# Side-chain replacements in a minibinder against a FeoA-like domain protein

The binding site on this bacterial ferrous iron transporter FeoA-like domain-containing protein poses a mixed chemical problem. Its helices, strands and loops present nonpolar side chains alongside acidic, basic and neutral polar groups, so a binder must cover greasy surface while accommodating neighbours that are costly to strip of water.

Target sequence: MTKDKAVDEVMEFIWSQRELGSSSIKELLGIDEVAEEADLNTLERMVSGGLVTIYGDSITLTSEGEKLAEGAIRRHRLAERLLTEVLAMTDENLEKNACSFEHTLSPEVTDSICTLLGHPPTCPHGLPIPKGACCKRAKDELKPIVQQLNVLEVGETGRIIFIASNSHMRLDKLGSLGIVPGSNVRVHQKRPAFVIQLGETTLALDPEIIKEIYVRKIE

Starting design, a 68-residue minibinder: SKLEELLLEYDQILIDLYSKLFELPRAQEKNPSDGNREKQQKLMFEALLAWYKDYSEVRKKIEEARRQ

Predicted structure:
């Protein structure tokens, strides 16, 4: 698995290329990321390993190749979701980190990410994420376990899990108001201002602060 | 109640996970390097795996408590 990063990466690009309607070897080897890691010898090893078949300029996945490519695509697309939605990583760092990430993900870590994110059906680019074993058990859980405060409706309560601010001054101010991980907040109104109830206190929050507060909805 | 205590445990597991997950971008900003990136990725994987084991165990207890 980790011993042949070139094969994993090529499998991903064969899958992605197929999603765009292409099976061309010339086009595949023309992709910069593929050309850095692979050549015709790499493809011949994949044929010998039973992962692909080649006919002319066409390359297609075997049954075994399909299984491995599906796993690699799942790892990649879940890593993208985690990095963008939880870690707020930029596009420049996203691609570099997602590639590094995917090659080291175990099945168990992959399923943990999937579960945390609410078994997402698509990546940030709208492409399908193949389902895994964890998805069979989560028939009714299609939402992330932890959500931004602003997604709660009036009357709903959430427990604060995390506050995504790097400002010590802002964190200290929120803490002095009782807005800390573990606190329960109920949405009192969303317009004209976002107002929460924290114990017996009601507070109006700036929109910027609302986006930084992450909660688990209490049902 | 028993269910309420289990839900608090579940939330503490989530709180602990998210605290660890946000260490990656902060540590990389302080000391950017490929070596530090790999170290922070390993720590994040360990946190996710530990969370998943604890989460799975607590979730089973919650489901059991709800049937009663």
């Amino acid at each position: 698995m980790t011993k042949d990063k070139a094969v994993d990466e090529v499998m991903e690009f064969i899958w992605s290329q197929r999603e765009l309607g292409s099976s061309s070897i010339k086009e595949l080897l023309g992709i910069d990321e593929v050309a850095e890691e692979a050549d015709l010898n790499t493809l011949e090893r994949m044929v010998s390993g039973g992962l692909v078949t080649i006919y002319g300029d066409s390359i297609t996945l075997t049954s075994e190749g399909e299984k491995l490519a599906e796993g690699a695509i799942r790892r990649h697309r879940l890593a993208e979701r985690l990095l963008t939605e939880v870690l707020a990583m930029t596009d420049e760092n996203l691609e570099k980190n997602a590639c590094s990430f995917e090659h080291t993900l175990s099945p168990e870590v992959t399923d943990s990410i999937c579960t945390l994110l609410g078994h997402p059906p698509t990546c940030p680019h709208g492409l399908p994420i193949p389902k895994g074993a964890c998805c069979k058990r989560a028939k009714d859980e299609l939402k992330p376990i932890v959500q931004q405060l602003n997604v709660l409706e009036v009357g709903e309560t959430g427990r604060i899990i995390f506050i995504a601010s790097n400002s010590h001054m802002r964190l200290d101010k929120l803490g002095s108001l009782g807005i800390v991980p573990g606190s329960n907040v109920r949405v009192h109104q969303k317009r004209p201002a976002f107002v929460i109830q924290l114990g017996e206190t009601t507070l109006a929050l700036d929109p910027e602060i609302i986006k930084e507060i992450y909660v688990r909805k209490i049902e | 109640s028993k269910l309420e205590e289990l839900l608090l445990e579940y939330d503490q597991i989530l709180i602990d996970l998210y605290s660890k997950l946000f260490e990656l971008p902060r540590a990389q900003e302080k000391n950017p390097s490929d070596g530090n990136r790999e170290k922070q990725q390993k720590l994040m994987f360990e946190a996710l795996l530990a969370w998943y084991k604890d989460y799975s165990e607590v979730r089973k207890k919650i489901e059991e408590a709800r049937r009663q």

All structures and outcomes here are computed, and none has been checked by experiment.

Helix 1 of the binder lies mainly against the target's strands and nearby residues, while helix 2 follows the largely helical stretch from target Ser100 to Leu116. Each round makes one or two replacements in the baseline, the best design up to that point. Replacements are always in the binder.

## Round 1: Asp11→Trp

With Asp11→Trp, the binder is predicted to bind the target far less avidly. Asp11, on helix 1, forms salt bridges with target Arg159 and Arg216 and rests against Ile161. The tryptophan variant cannot be placed reliably on the target, plausibly because a bulky, neutral ring offers the arginines no countercharge. The baseline is unchanged.

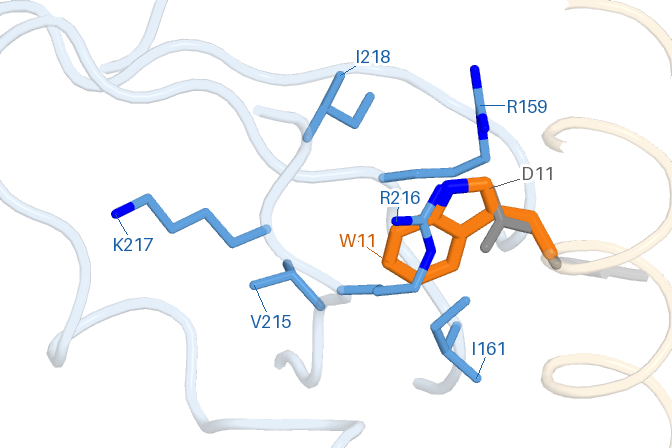
Asp11→Trp laid onto the earlier design's pose, with the old side chain gray, the new one orange, and target residues including Arg159, Ile161 and Arg216 blue. These views use one predicted model apiece and draw its polar contacts as dashes; the description keeps to bonds found in a majority of the models.

## Round 2: Leu49→Glu

The Leu49→Glu variant's predicted affinity rises far above the baseline. Leu49, on helix 2, touches target Glu108 and Val109. Glutamate keeps the Val109 contact but brings a like charge close to Glu108, so the local contacts do not explain the gain. Changes on helix 1 may contribute: binder Tyr10 now meets target Leu142 and hydrogen-bonds to its backbone, and binder Leu14 reaches target Pro144. Glu49 is carried forward.

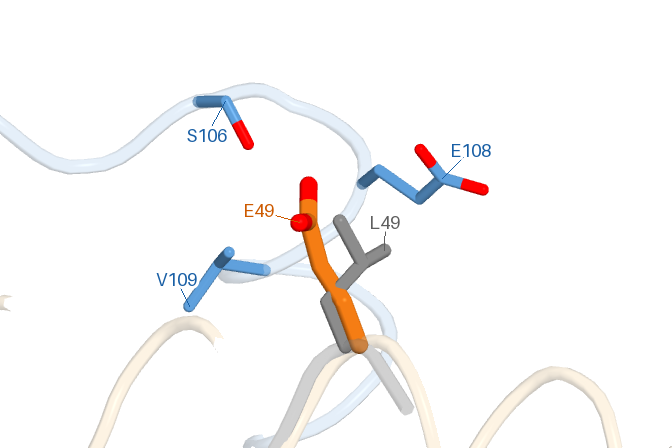
Leu49→Glu beside target Ser106, Glu108 and Val109.

## Round 3: Leu21→Trp

The takeaway for Leu21→Trp is that modelled binding deteriorates sharply. Leu21, on helix 1, rests on target Val86, and tryptophan extends to Leu82 and Leu116 as well. Elsewhere, binder Tyr10 loses its backbone hydrogen bond, and binder Leu14 and Gln41 part from target Ile161 and Phe101, respectively. The larger ring may gain its contacts by wedging the binder out of position. Leu21 stays.

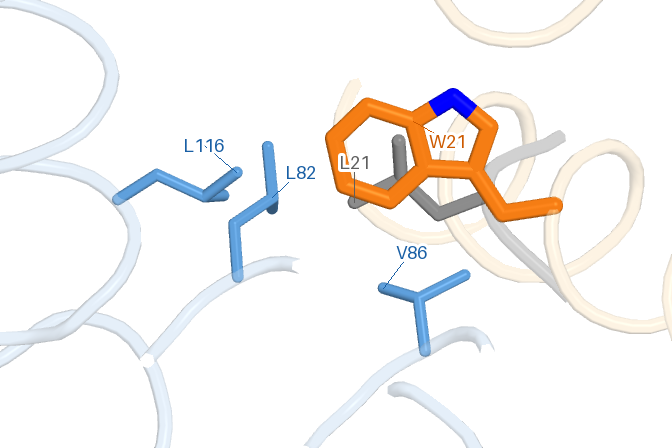
Leu21→Trp with target Leu82, Val86 and Leu116.

## Round 4: Arg59→Asn

With Arg59→Asn, the binder is expected to bind much as before. Arg59, late in helix 2, lies against target Glu141, whereas the shorter asparagine finds no lasting partner. Binder Tyr10 gives up target Leu142 and Pro144, but it and Leu14 gain target Ile145, and binder Phe22 gains target Val86. These exchanges may roughly cancel. The baseline keeps Arg59.

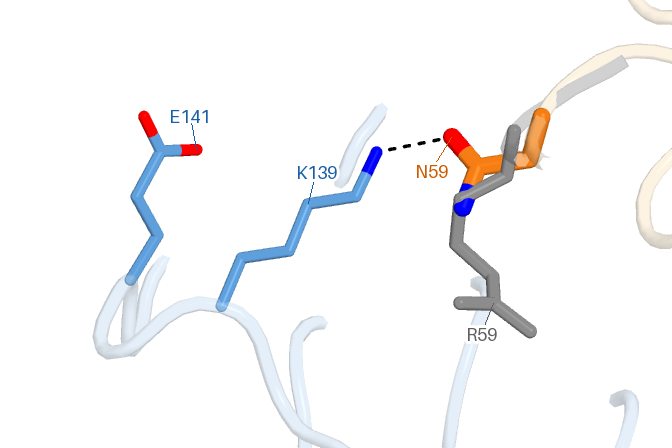
Arg59→Asn with target Lys139 and Glu141.

## Round 5: Asp11→Tyr and Leu21→Trp

With Asp11→Tyr and Leu21→Trp together, computed affinity sinks far below the baseline. These helix 1 replacements remove the charge that pairs with target Arg159 and Arg216 and add bulk beside Val86, and no dependable binding geometry emerges. Trp21 is already unfavorable alone, so this round cannot establish the tyrosine's share. Neither is kept.

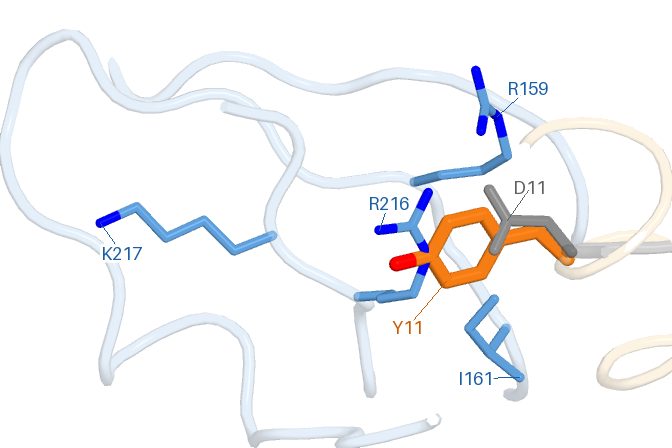
Asp11→Tyr laid onto the earlier design's pose, near target Arg159, Ile161 and Arg216.

## Round 6: Trp51→Phe

For Trp51→Phe, the prediction is that binding deteriorates greatly. Trp51, on helix 2, spans target Ser112, Thr115, Leu116 and the loop residue Pro144. Phenylalanine retains only Ser112 and Leu116, and binder Tyr10 also loses its hold on that loop. The larger indole appears to link the target's helix and loop, a role that new contacts from binder Leu48 and Tyr52 do not replace. Trp51 stays.

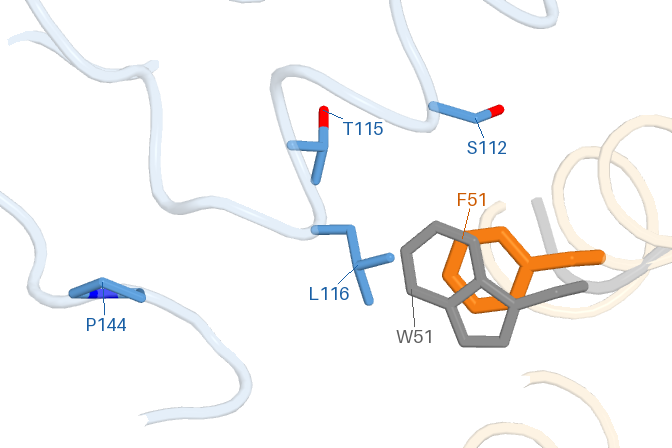
Trp51→Phe among target Ser112, Thr115, Leu116 and Pro144.

## Round 7: Leu48→Ile

With Leu48→Ile, the binder is predicted to bind less avidly. Leu48, on helix 2, sits against target Val109 and Ile113, and isoleucine trades Val109 for the polar Ser112. Binder Trp51 loses target Ser112, and binder Tyr52 loses target Asp111. Since the two side chains are isomers, branching nearer the backbone is the likely difficulty. Leu48 is retained.

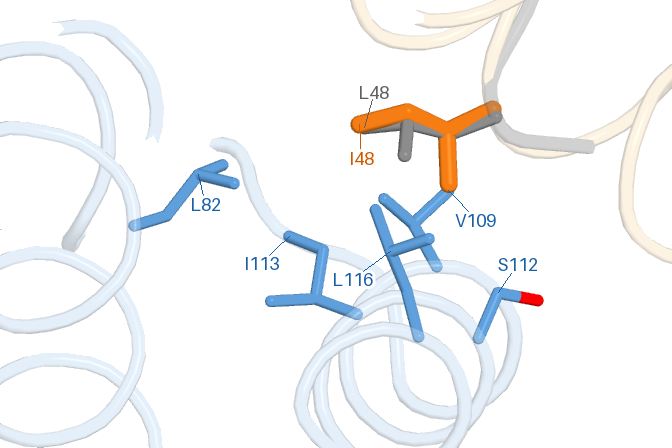
Leu48→Ile with target Val109, Ser112 and Ile113.

## Round 8: Asp11→Tyr

The Asp11→Tyr variant's modelled affinity falls far below the baseline. Even without Trp21, tyrosine leaves the binder with no trustworthy placement. Its hydroxyl can form hydrogen bonds, but is presumably a poor substitute for a carboxylate paired with target Arg159 and Arg216. Asp11 stays.

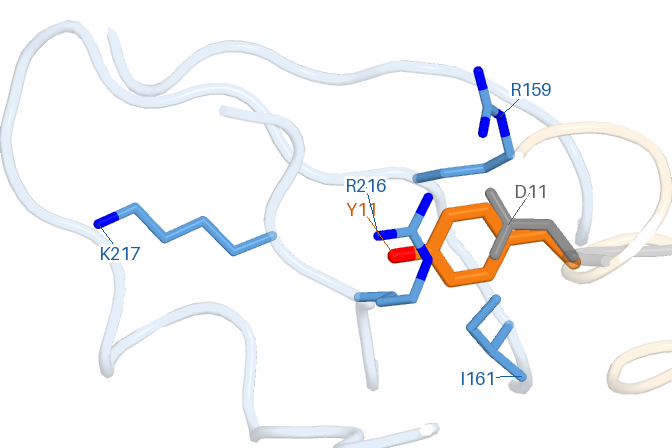
Asp11→Tyr superimposed on the earlier design's pose, with target Arg159, Ile161, Arg216 and Lys217.

## Round 9: Asp11→Arg

The upshot of Asp11→Arg is that predicted binding deteriorates severely. Arginine puts a positive charge where aspartate pairs with target Arg159 and Arg216, and the complex again has no reliable arrangement. Repulsion may add to the cost, but the loss of negative charge is the simplest explanation shared with tryptophan and tyrosine. All three are also larger than aspartate, so crowding remains possible. The baseline stands.

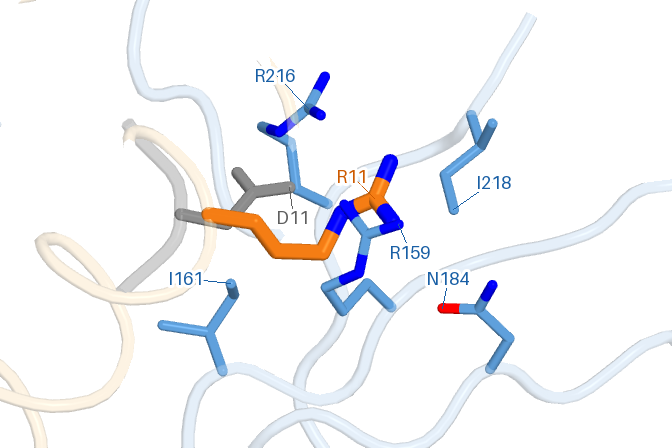
Asp11→Arg laid onto the earlier design's pose, near target Arg159, Ile161 and Arg216.

## Round 10: Ser56→Lys

With Ser56→Lys, the binder is expected to bind more avidly. Ser56, on helix 2, has no consistent contact with the target, while lysine forms a salt bridge with target Glu108. Its reach and positive charge probably account for the benefit. Binder Tyr52 also meets Glu108, and binder Gln41 gains a hydrogen bond to target Thr104. Lys56 joins Glu49 in the baseline.

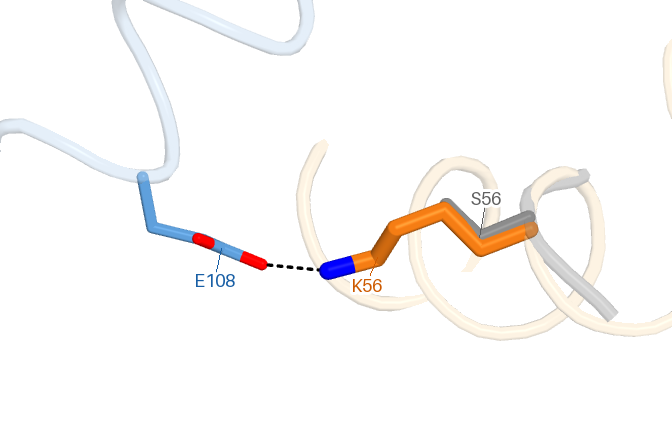
Ser56→Lys with target Glu108.

## Round 11: Pro25→Lys and Glu49→Leu

The computed affinity of the variant with Pro25→Lys and Glu49→Leu rises above the baseline. Pro25, on helix 1, has no steady partner, whereas lysine lies against target Leu87 and hydrogen-bonds to its backbone. Neighbouring binder Arg26 gains a hydrogen bond to target Asn166. The restored Leu49 touches target Glu108 as well as Val109, although binder Leu48 loses Val109.

Both replacements are carried forward, but neither can be credited alone. Given round 2, the result does not establish that leucine is preferable at position 49.

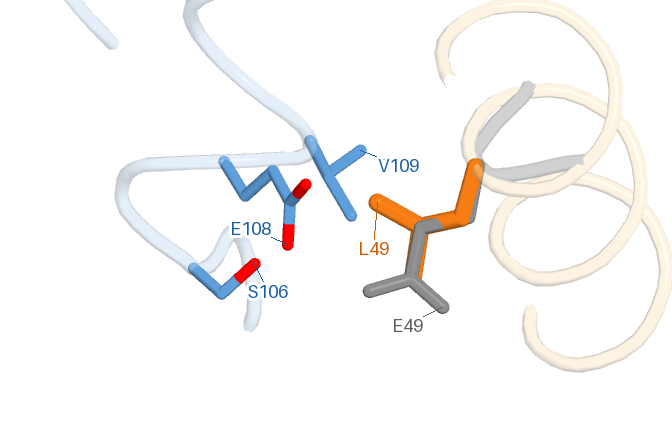
Glu49→Leu beside target Ser106, Glu108 and Val109.

## Round 12: Phe45→Ala

The takeaway for Phe45→Ala is that modelled binding improves. Phe45, on helix 2, covers target Phe101, Thr104, Leu105 and Val109, of which alanine keeps only Val109. However, binder Gln41 gains hydrogen bonds to the backbone of target Asn97 and Phe101, and binder Leu48 recovers Val109. Removing the ring may let the helix settle into a better fit. Ala45 enters the baseline.

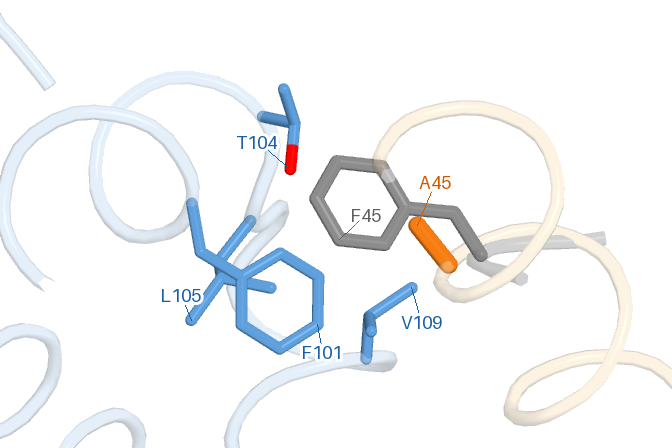
Phe45→Ala with target Phe101, Thr104, Leu105 and Val109.

## Round 13: Arg37→Glu

With Arg37→Glu, the binder is predicted to bind about as avidly as before. Arg37, on helix 2, lies against target Asn97 and the like-charged Lys96. Glutamate removes that repulsion but only grazes Lys96, Asn97 and Ser100, so better charge may be offset by poorer reach. Helix 1 meanwhile gains target Ile145 and Tyr214, while its Tyr10 leaves target Leu142 and Pro144. Arg37 is retained.

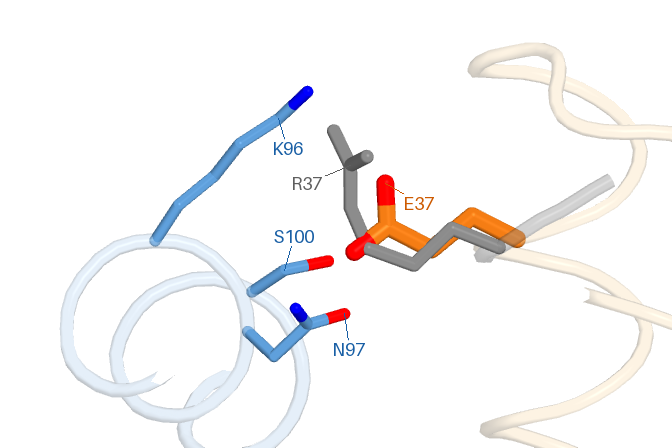
Arg37→Glu near target Lys96, Asn97 and Ser100.

## Round 14: Gln41→Ile

The Gln41→Ile variant's expected affinity sinks far below the baseline. Gln41, on helix 2, hydrogen-bonds to target Ser100 and to the backbone of Asn97 and Phe101. The isoleucine variant yields no convincing bound structure, probably because a hydrocarbon side chain cannot satisfy these polar groups. Gln41 stays.

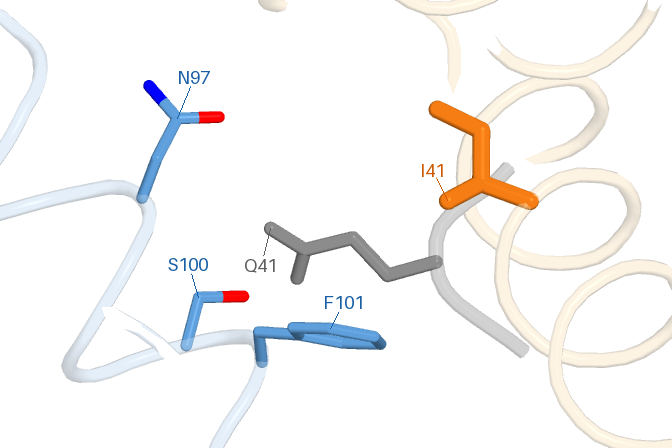
Gln41→Ile laid onto the earlier design's pose, with target Asn97, Ser100 and Phe101.

## Round 15: Ile15→Met and Leu48→Ile

For Ile15→Met with Leu48→Ile, the prediction is that binding deteriorates sharply. In the baseline, Ile15 on helix 1 fits against target Ile161 and Pro181, and Leu48 against target Val109 and Ile113. Both nonpolar side chains change shape, and the variant cannot be positioned with confidence. Ile48 is unfavorable in an earlier baseline, and the flexible methionine may add to the penalty, but it is not tested alone. Neither is kept.

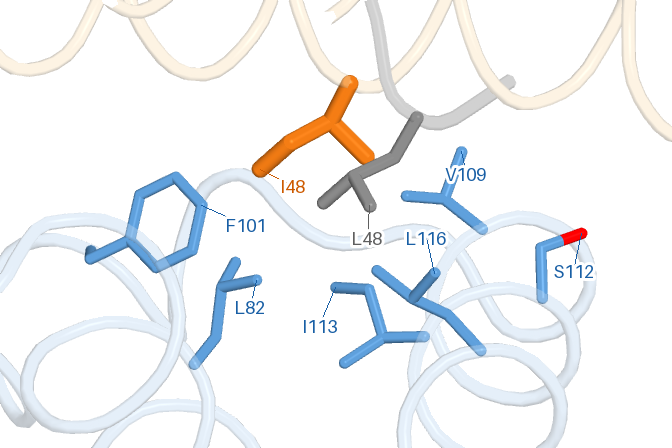
Leu48→Ile among target residues including Val109, Ser112 and Ile113.

## Round 16: Arg59→His

With Arg59→His, the binder is expected to hold the target much as before. In this baseline, Arg59 forms a salt bridge with target Glu141. Histidine gives up the bridge but touches Glu141 and Leu142, and both it and binder Tyr55 hydrogen-bond to the target's Leu142 backbone. Together with the asparagine result, this suggests a tolerant position. The baseline keeps Arg59.

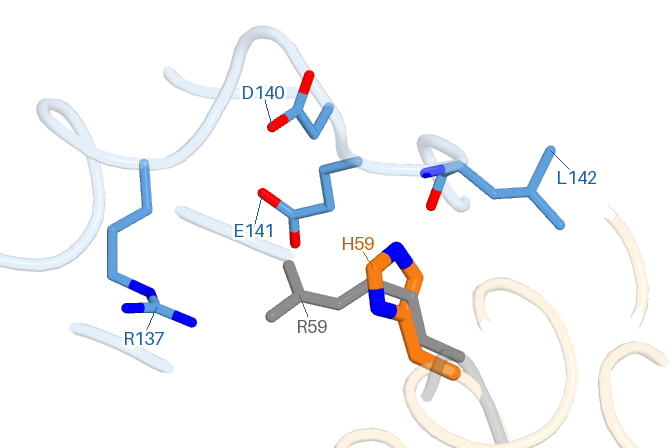
Arg59→His with target Arg137, Asp140, Glu141 and Leu142.

## Round 17: Gln41→Glu and Tyr52→Glu

With Gln41→Glu and Tyr52→Glu, predicted affinity drops far below the baseline. Glu41 hydrogen-bonds to target Ser100 and Thr104 but lacks glutamine's bonds to the target backbone, perhaps because a carboxylate has no hydrogen to donate. Further along helix 2, Tyr52 covers target Glu108, Asp111, Ser112 and Thr115, whereas Glu52 keeps only Ser112, with a hydrogen bond, and brings negative charge to an acidic patch. Either replacement could be responsible, and neither is kept.

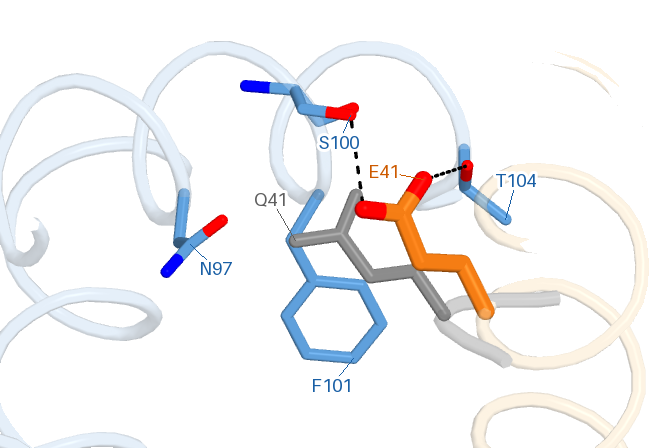
Gln41→Glu with target Asn97, Ser100, Phe101 and Thr104.

## The resulting design

The best design overall is the baseline set in round 12: SKLEELLLEYDQILIDLYSKLFELKRAQEKNPSDGNREKQQKLMAEALLAWYKDYKEVRKKIEEARRQ

It differs from the start by Pro25→Lys, Phe45→Ala and Ser56→Lys, with position 49 back at leucine. Its predicted binding is far better than the starting design's, and its interface is modelled with confidence.

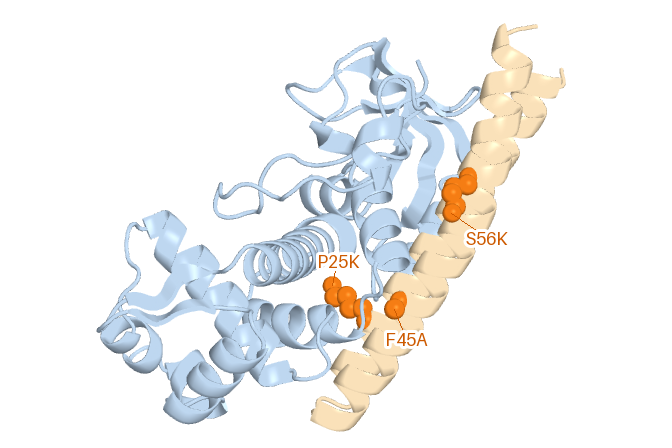
The whole final complex, with the target pale blue, the binder pale orange, and side chains that differ from the start as orange spheres.

## What this target wants from a binder

On helix 1, the predictions favor a small acidic residue, Asp11, facing target Arg159 and Arg216. Binder Leu14, Ile15, Tyr18 and Phe22 cover the adjoining nonpolar surface around target Val146, Ile161 and Phe162, although none is tested individually. Lys25 reaches the backbone of target Leu87, with support only from a paired replacement.

On helix 2, they favor a neutral amide at 41 for target Ser100 and the nearby backbone, a small side chain at 45, leucine at 48 against target Val109 and Ile113, tryptophan at 51 between target Leu116 and Pro144, and lysine at 56 opposite target Glu108. Tyrosine at 52 is the safer choice on limited evidence. Positions 37 and 59 tolerate the replacements tried, and the preference at 49 may depend on the rest of the design.

The predictions disfavor aromatic or positive residues at 11, tryptophan's bulk at 21, isoleucine at 41 or 48, a smaller ring at 51, and glutamates at 41 and 52 together. Across the site, they favor side chains that preserve the fit of both helices, even when a larger one would touch more of the target.